Scientist: Which surface does this nanobody cover on its target, a DNA repair protein from Enterobacterales?

Colleague: A patch of strands, loops and short helical stretches, with hydrophobic side chains flanked by charged ones. The structures are computed, and the binding outcomes are derived from them rather than measured.

Scientist: The target sequence is: MAFPSPARDFVAAPLSIDSLCNIYSPTVYLFRATHSSRLEAIKHGAVLVIDRALTPRDGSIIAAALNGEFQIVRYRTIPRVHLEKLDHPEQRLALTDEEIADNGAGICFGVVTHILNETAPLEQ

The starting binder is: QVQLQESGGGLVAAGGSLRLSCAASGNFSSILIAGWYRQAPGKERELVASIFDTGRTDYADSVKGRFTISRDNAKNTVYLAMASLKPEDTAVYYCAAYPARRLSGGLYMFDNYDYWGQGTQVTVSS

Predicted complex (target, then binder):
């Protein structure tokens, strides 16, 4: 029977927020939300984990570069590429034909992968 | 902390040109968005132009084709080239920035526009 691999192989990858959220990737950014979303459970002051390397899919939450700021919106592909407000999906944010042609790539800063809400302040 | 310093404002005749500069300094790794806003007396502050770290730019309809925003990342400076100026462009112009700060371990963090310049007056005479 072969011996177990060196200690590296026995080191379980402990569950950590750092590894779950891939926060040390050069494409991952943390964004502190200044607006909330009830339907997506984003509290004011939440930390959003945003990955700039991901391509949005239908239903993705993205940070969109709109009107000189980042806005947190939902990306949709049907009937054609558009953005929705998180709590008001009936309110579409129109894109120009040029923006639709690249599937919104020019306005997508990145895809939101994780939301960290603070329910009790640590600095009391 | 991030500090923004505008320059380049002044008095100019209608049809003239000006170039505004906004130099950023302080504790940041990069500027993700920078923008120029303006406020005329009695009016709300409005976005004039913005530029992203990717090079994407956006302009207010009222300035499209006349104003050009650009950036020099080596100098951490954002510019607004204003041409064909009209009396309606008279306002205080403010630079605003959306920085990313590099935390220990290579982590990037950013938040909304927390940083504004003091403003520079642009006056366009008829």
């Amino acid at each position: 029977m072969a011996f177990p691999s060196p200690a590296r192989d026995f080191v379980a990858a402990p569950l950590s927020i750092d590894s779950l959220c891939n926060i040390y990737s050069p494409t991952v950014y943390l964004f502190r939300a200044t607006h909330s979303s009830r339907l997506e459970a984003i509290k004011h002051g939440a930390v959003l984990v945003i990955d700039r390397a991901l391509t949005p899919r239908d239903g993705s939450i993205i940070a969109a570069a709109l009107n000189g700021e980042f806005q947190i919106v939902r990306y949709r592909t049907i009937p054609r590429v558009h953005l929705e407000k998180l709590d008001h999906p009936e309110q579409r944010l129109a894109l120009t034909d040029e923006e639709i042609a690249d599937n919104g790539a020019g306005i997508c800063f990145g895809v939101v992968t994780h939301i960290l809400n603070e329910t009790a302040p640590l600095e009391q | 902390q991030v500090q923004l310093q505008e320059s380049g404002g002044g008095l100019v005749a209608a049809g003239g040109s000006l170039r505004l500069s906004c130099a950023a300094s302080g504790n940041f790794s990069s500027i993700l968005i920078a923008g120029w806003y303006r406020q005329a007396p009695g009016k709300e502050r409005e976005l004039v132009a913005s530029i992203f770290d990717t090079g994407r730019t956006d302009y207010a309809d009222s300035v499209k084709g006349r104003f050009t925003i650009s950036r020099d990342n080596a100098k951490n400076t954002v510019y607004l080239a204003m041409a064909s100026l009209k009396p309606e462009d008279t306002a205080v112009y403010y630079c605003a920035a959306y920085p990313a700060r590099r935390l220990s371990g290579g982590l990037y963090m950013f938040d909304n526009y927390d940083y504004w310049g003091q403003g520079t007056q642009v006056t366009v005479s008829s």

What meets what?

Colleague: Numbering sequentially along each chain, the binder's CDR1 rests against target Tyr29, Phe70, Phe109 and the turn around Gly68. CDR2 forms salt bridges to target Arg52 and Glu99, and CDR3 also reaches Gly68 and Phe70. Each mutant is compared with the parent, the best design so far.

Scientist: Give a verdict on L32S with F52L: tighter, looser or the same?

Colleague: Looser, by prediction. In the parent, binder Leu32 in CDR1 lies against target Tyr29, Phe70 and Phe109, and binder Phe52 in CDR2 against Ala65. The mutant has no reliable placement. Both mutations remove hydrophobic surface, so either could be responsible.

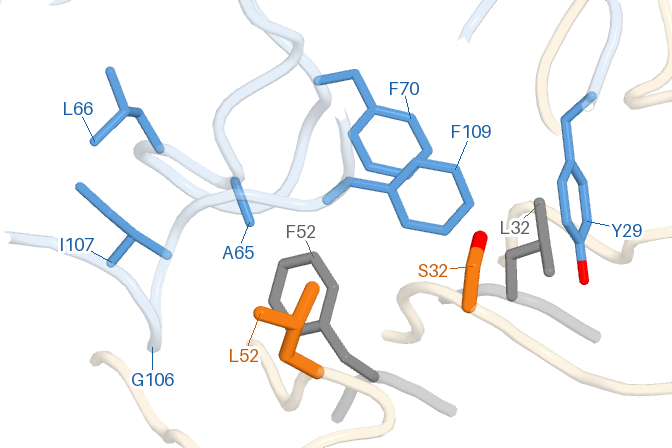
L32S and F52L near target Tyr29, Ala65, Phe70 and Phe109, with old side chains gray, new ones orange and target residues blue. Here and below, any dashes link polar atoms that lie close in one sampled model; the discussion ignores those that don't recur across predictions.

Scientist: What consequence do I33Y and D53W have?

Colleague: Predicted binding weakens. Binder Ile33 in CDR1 covers target Gly68, Glu69 and Phe70, whereas tyrosine only grazes Gly68. Tryptophan at CDR2 position 53 reaches target Ala65 and Ile107 through Phe109, but forfeits the salt bridge to Arg52. The added hydrophobic contact apparently cannot cover the losses.

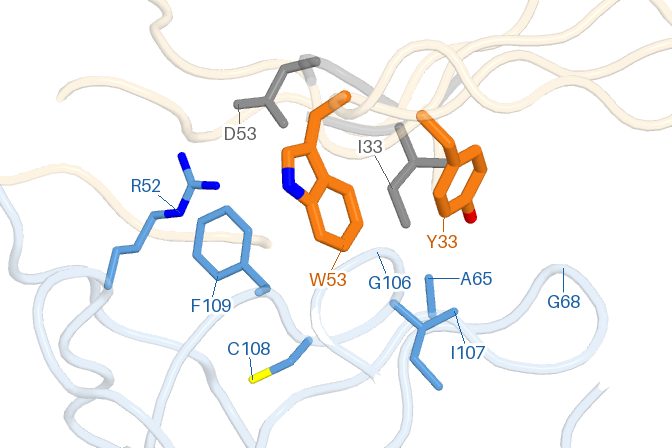
D53W and I33Y with target Arg52, Gly68, Ile107 and Phe109.

Scientist: Do I33R and F110L bring stronger binding than the parent's?

Colleague: No, modelled binding weakens. Binder Arg33 trades isoleucine's nonpolar contacts for a hydrogen bond to the target's Gly68 backbone. In CDR3, Phe110 only brushes target Phe31, while Leu110 meets Tyr29 and Phe31 and pairs backbones with Leu30. Since 110 gains contact, I suspect the arginine.

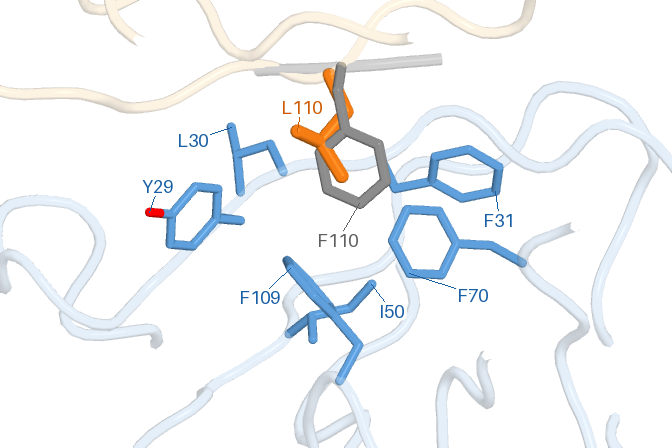
F110L with target Tyr29, Leu30, Phe31 and Phe70.

Scientist: Tighter, looser or the same for T54S with N112D?

Colleague: About the same, as computed. In CDR2, binder position 54 shifts from skimming target Arg52 to skimming Gly106. In CDR3, position 112 moves from near Thr34 to near Arg32 without forming a salt bridge. These marginal contacts seem to matter little.

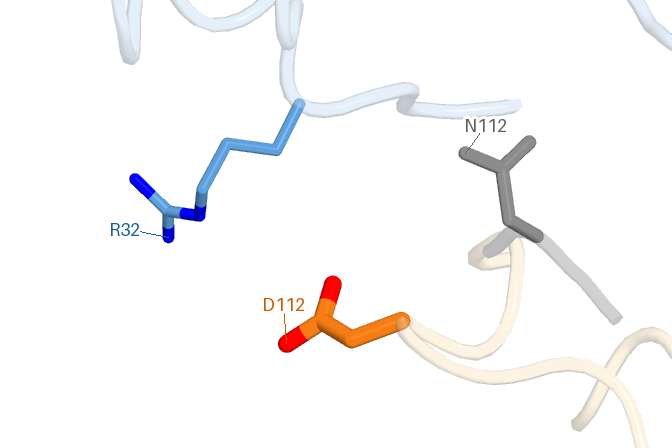
N112D near target Arg32, with the old binder laid onto the new pose.

Scientist: What do D53T and R56G do to binding?

Colleague: It is predicted to become far weaker. These CDR2 mutations remove the salt bridges from binder Asp53 to target Arg52 and from binder Arg56 to Glu99, plus the arginine's contact with Ile107. No dependable pose emerges. Lost charge pairing is a plausible cause, though glycine may also loosen the loop.

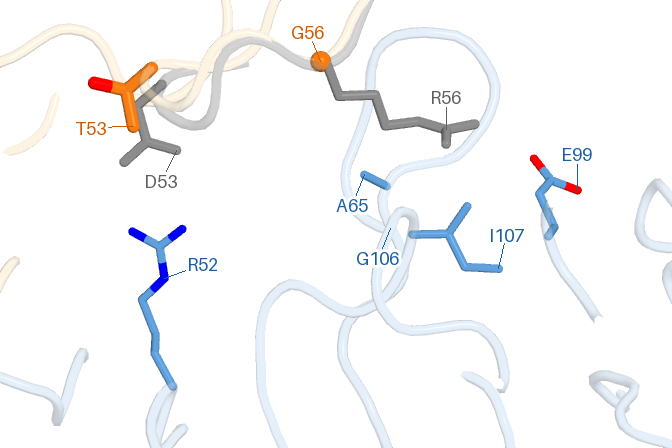
R56G and D53T near target Arg52, Glu99 and Ile107, with the mutant laid onto the parent's pose.

Scientist: Does R56H with F110K strengthen binding?

Colleague: No, predicted binding roughly matches the parent's. Binder His56 lies against target Gly106 and Ile107 without bridging to Glu99, and Lys110 loses phenylalanine's faint contact with Phe31. That salt bridge looks dispensable here, which points toward D53T, or the glycine itself, in the previous mutant.

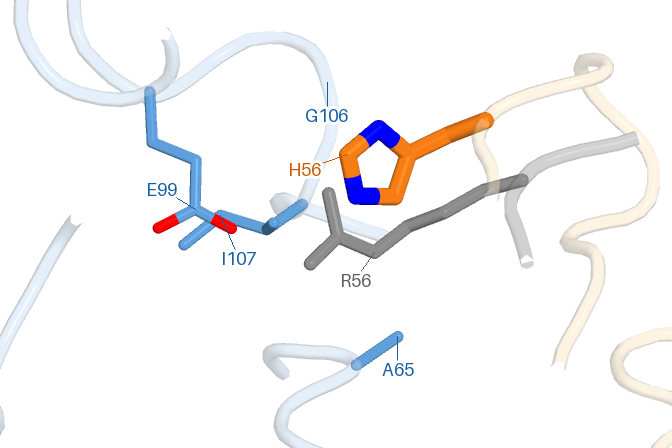
R56H with target Glu99, Gly106 and Ile107.

Scientist: Your verdict on I33F with A100H?

Colleague: Far looser in the prediction, with no trustworthy pose. Binder Ile33 sits against the target's Gly68 turn, and Ala100 in CDR3 lightly meets Tyr29. Both become bulky rings, so crowding is possible at either. Both aromatics tried at 33 have accompanied weaker predicted binding.

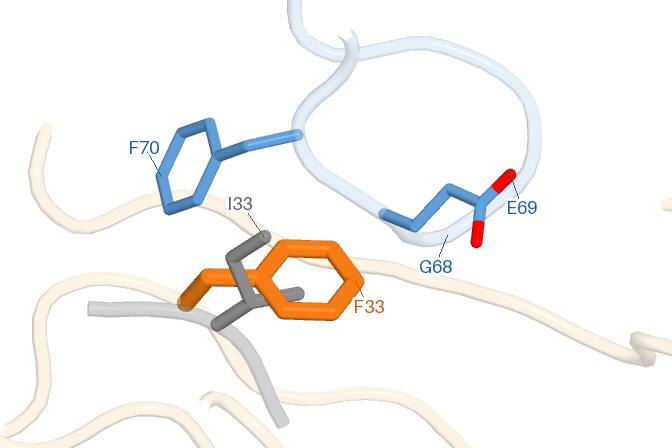
I33F with target Gly68, Glu69 and Phe70.

Scientist: What follows from S50T and Y113E?

Colleague: Expected binding is essentially unchanged. In CDR2, binder Thr50 meets target Gly68 more fully than serine does. In CDR3, Tyr113 touches Gly68 and Glu69 and hydrogen-bonds to the Gly68 backbone, while glutamate keeps no lasting contact. The tyrosine seems expendable, unless threonine compensates.

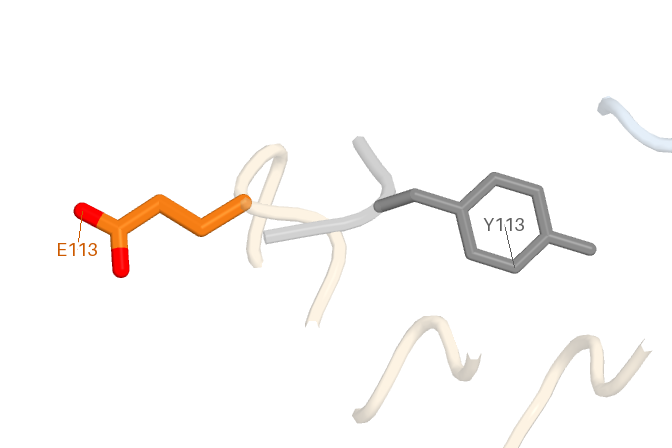
Y113E with the old binder laid onto the new pose and no target residue close enough to draw.

Scientist: Is binding stronger with Y108M and D111W?

Colleague: No, it is predicted to be about level. Both CDR3 positions start with only glancing contacts. Binder Met108 now touches target Tyr29 and pairs backbones with Leu30, and Trp111 lies along Arg32. Binder Tyr113 meanwhile leaves Gly68, so the loop may simply be exchanging contacts.

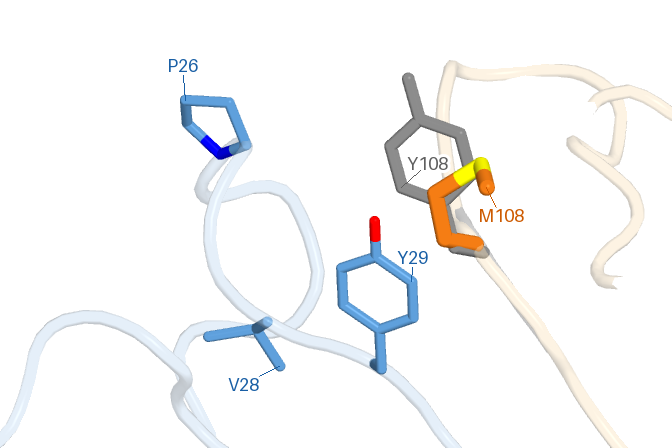
Y108M with target Pro26, Val28 and Tyr29.

Scientist: F52Y with Y108L: tighter, looser or the same?

Colleague: Much the same, by prediction. Binder Tyr52 keeps the contact with target Ala65 and adds hydrogen bonds to the Asn67 and Gly68 backbone. Leu108 engages Tyr29 and Leu30 as methionine does. However, binder Tyr98 leaves Phe70 and Tyr113 leaves Gly68, perhaps cancelling the gains.

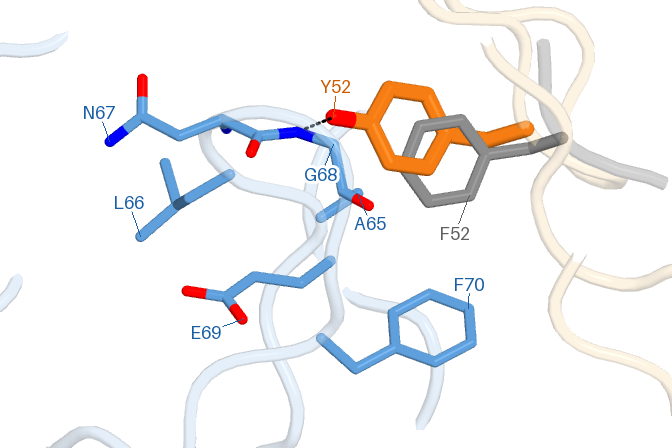
F52Y with target Ala65, Asn67 and Gly68.

Scientist: How do S104H and N112L affect binding?

Colleague: Computed binding hardly changes. In CDR3, binder Ser104 grazes target Tyr24, and histidine finds no steady partner. Leu112 lies against Arg32, where asparagine only skims Thr34, and binder Tyr113 again lets go of Gly68. These positions seem tolerant.

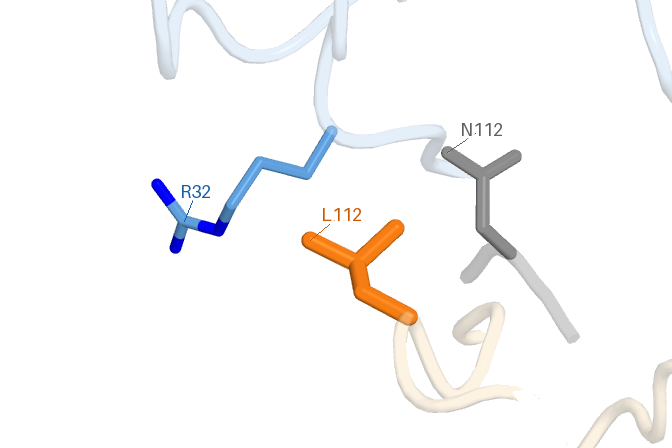
N112L near target Arg32, with the old binder laid onto the new pose.

Scientist: Do S50I and F110V give stronger binding?

Colleague: No, predicted binding weakens, and the placement is uncertain. Binder Ser50 and Phe110 only lightly touch target Gly68 and Phe31, respectively, so lost contacts explain little. Isoleucine might crowd a spot that accepts threonine, but valine could also contribute.

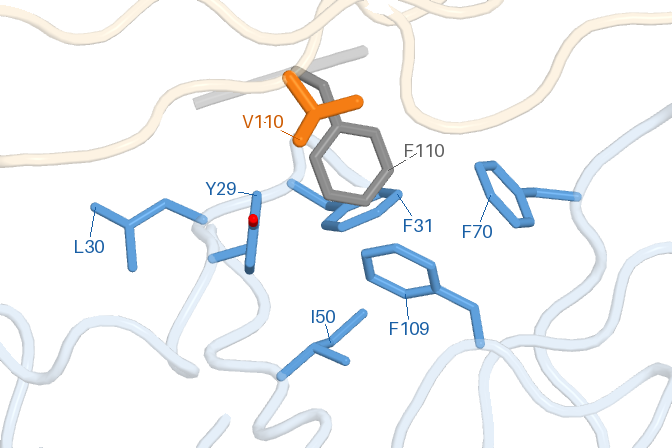
F110V with target Tyr29, Phe31, Phe70 and Phe109.

Scientist: What is the verdict on I33L with Y113P?

Colleague: Tighter, as modelled, and this mutant becomes the parent. Binder Leu33 keeps target Gly68, Glu69 and Phe70 and adds Ala65, while Pro113 gives up tyrosine's contacts. Binder Phe52 also gains Gly106 and Ile107, and framework Leu47 gains Gly68. Leucine's different branching may seat the binder better, though proline could help by reshaping CDR3.

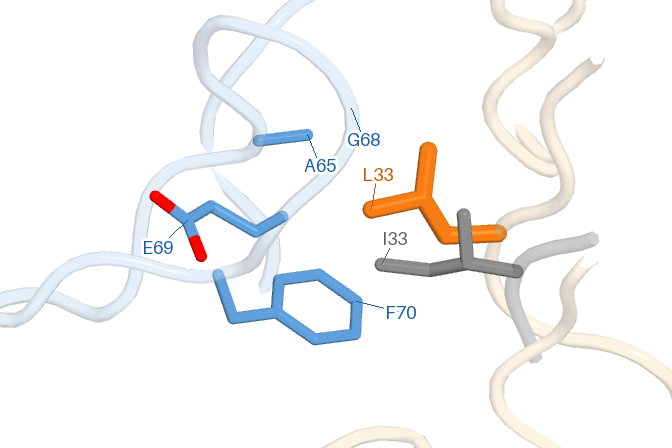
I33L with target Ala65, Gly68, Glu69 and Phe70.

Scientist: What consequence do Y98N and F110I have for this parent?

Colleague: Essentially none is predicted. In CDR3, binder Asn98 still touches target Phe70, but loses tyrosine's hydrogen bond to that backbone and its contact with Glu69. Phe110 now nestles among target Tyr29, Phe31, Phe70 and Phe109 and pairs backbones with Leu30. Isoleucine preserves all that, suggesting a ring is unnecessary.

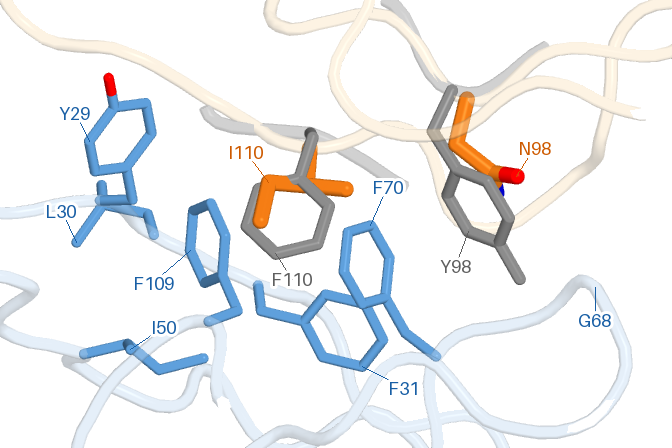
F110I and Y98N with target Tyr29, Phe31, Phe70 and Phe109.

Scientist: Do T54D and N112Y bring stronger binding?

Colleague: Yes, stronger binding is predicted, and both are carried forward. Binder Asp54 replaces threonine's hydrogen bond to the target's Gly106 backbone with a salt bridge to Arg52, joining Asp53. Tyr112 keeps touching Thr34 but loses asparagine's hydrogen bond there and its contact with Phe31. Framework Tyr37 also gains a bond to the target's Asn67 backbone. The added charge pair is an appealing explanation, but it is not isolated.

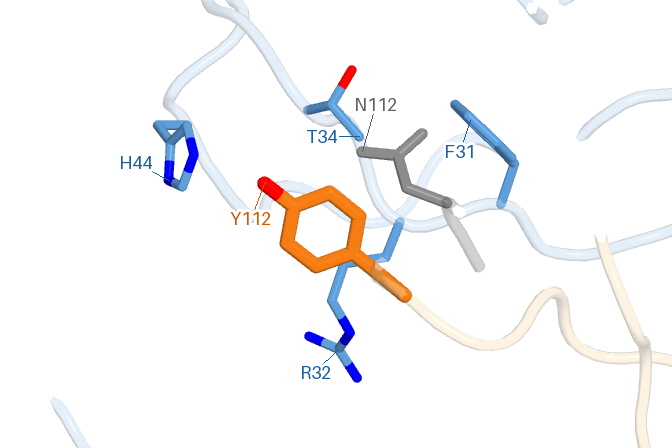
N112Y with target Phe31, Arg32, Thr34 and His44.

Scientist: Tighter, looser or the same with D53T and Y112N?

Colleague: Far looser, by prediction. Binder Thr53 only grazes target Arg52, and Asp54 loses its salt bridge too. Restored Asn112 does not hold tyrosine's contact with Thr34. Earlier parents manage with asparagine, and both D53T mutants fare very poorly, so I infer that Asp53 anchors CDR2.

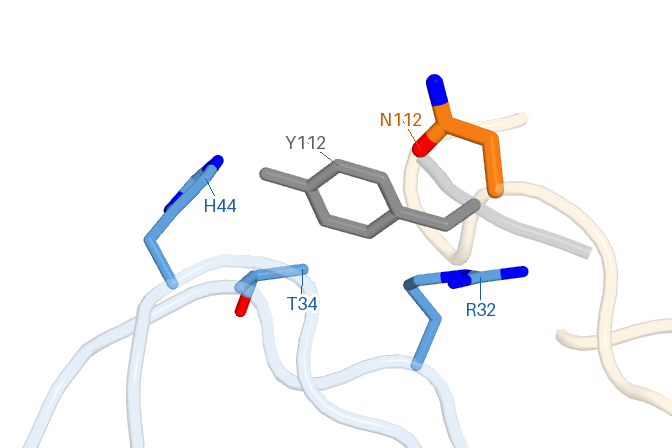
Y112N with target Arg32, Thr34 and His44.

Scientist: What do D58K and F110L do?

Colleague: Predicted binding becomes stronger, and both are kept. In CDR2, binder Asp58 sits near the like-charged target Glu99, and lysine turns that likely repulsion into a salt bridge. Leu110 gives up side-chain contact with Tyr29 and Phe109, keeps Phe31 and Phe70, and extends backbone pairing from Leu30 to Arg32. Either could help, and this result makes I33R the likelier problem in the earlier F110L mutant.

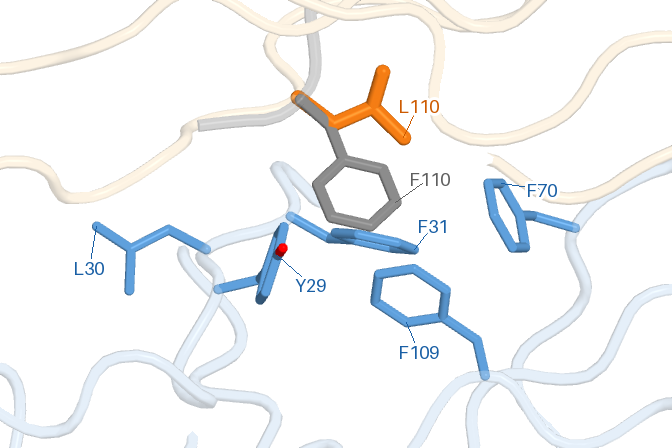
F110L with target Tyr29, Leu30, Phe31, Phe70 and Phe109.

Scientist: Which design is best overall?

Colleague: That one, carrying I33L, T54D, D58K, F110L, N112Y and Y113P. It is predicted to bind far better than the start, with a confidently modelled interface.

Its sequence is: QVQLQESGGGLVAAGGSLRLSCAASGNFSSILLAGWYRQAPGKERELVASIFDDGRTKYADSVKGRFTISRDNAKNTVYLAMASLKPEDTAVYYCAAYPARRLSGGLYMLDYPDYWGQGTQVTVSS

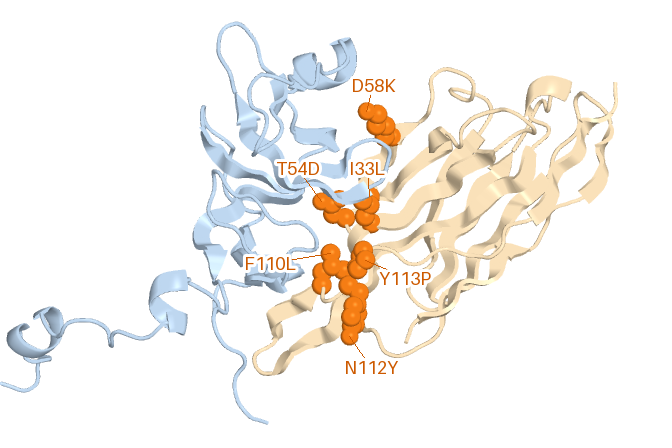
The whole final complex, with the target pale blue, the binder pale orange and side chains that differ from the start as orange spheres.

Scientist: So what does this target want from a binder?

Colleague: The predictions favor hydrophobic cover for the target's Ala65, Phe70 and Phe109 region, supplied by binder Leu32, Leu33 and Phe52, with tyrosine tolerated at 52. In CDR3 they favor backbone pairing with the target strand from Leu30 to Arg32, and a hydrophobic residue such as leucine at 110.

Around that core they favor complementary charges: binder Asp53 and Asp54 facing target Arg52, and Lys58 facing Glu99. Binder Lys64 and Asp111 also pair with target Glu98 and Arg32 in the final model.

They argue against removing Asp53, putting an aromatic or arginine at 33, or shrinking 32 and 52 together, and they suggest caution with isoleucine at 50. Extra contacts alone often bring no predicted gain. Because every mutant pairs its mutations, each of these preferences remains an inference.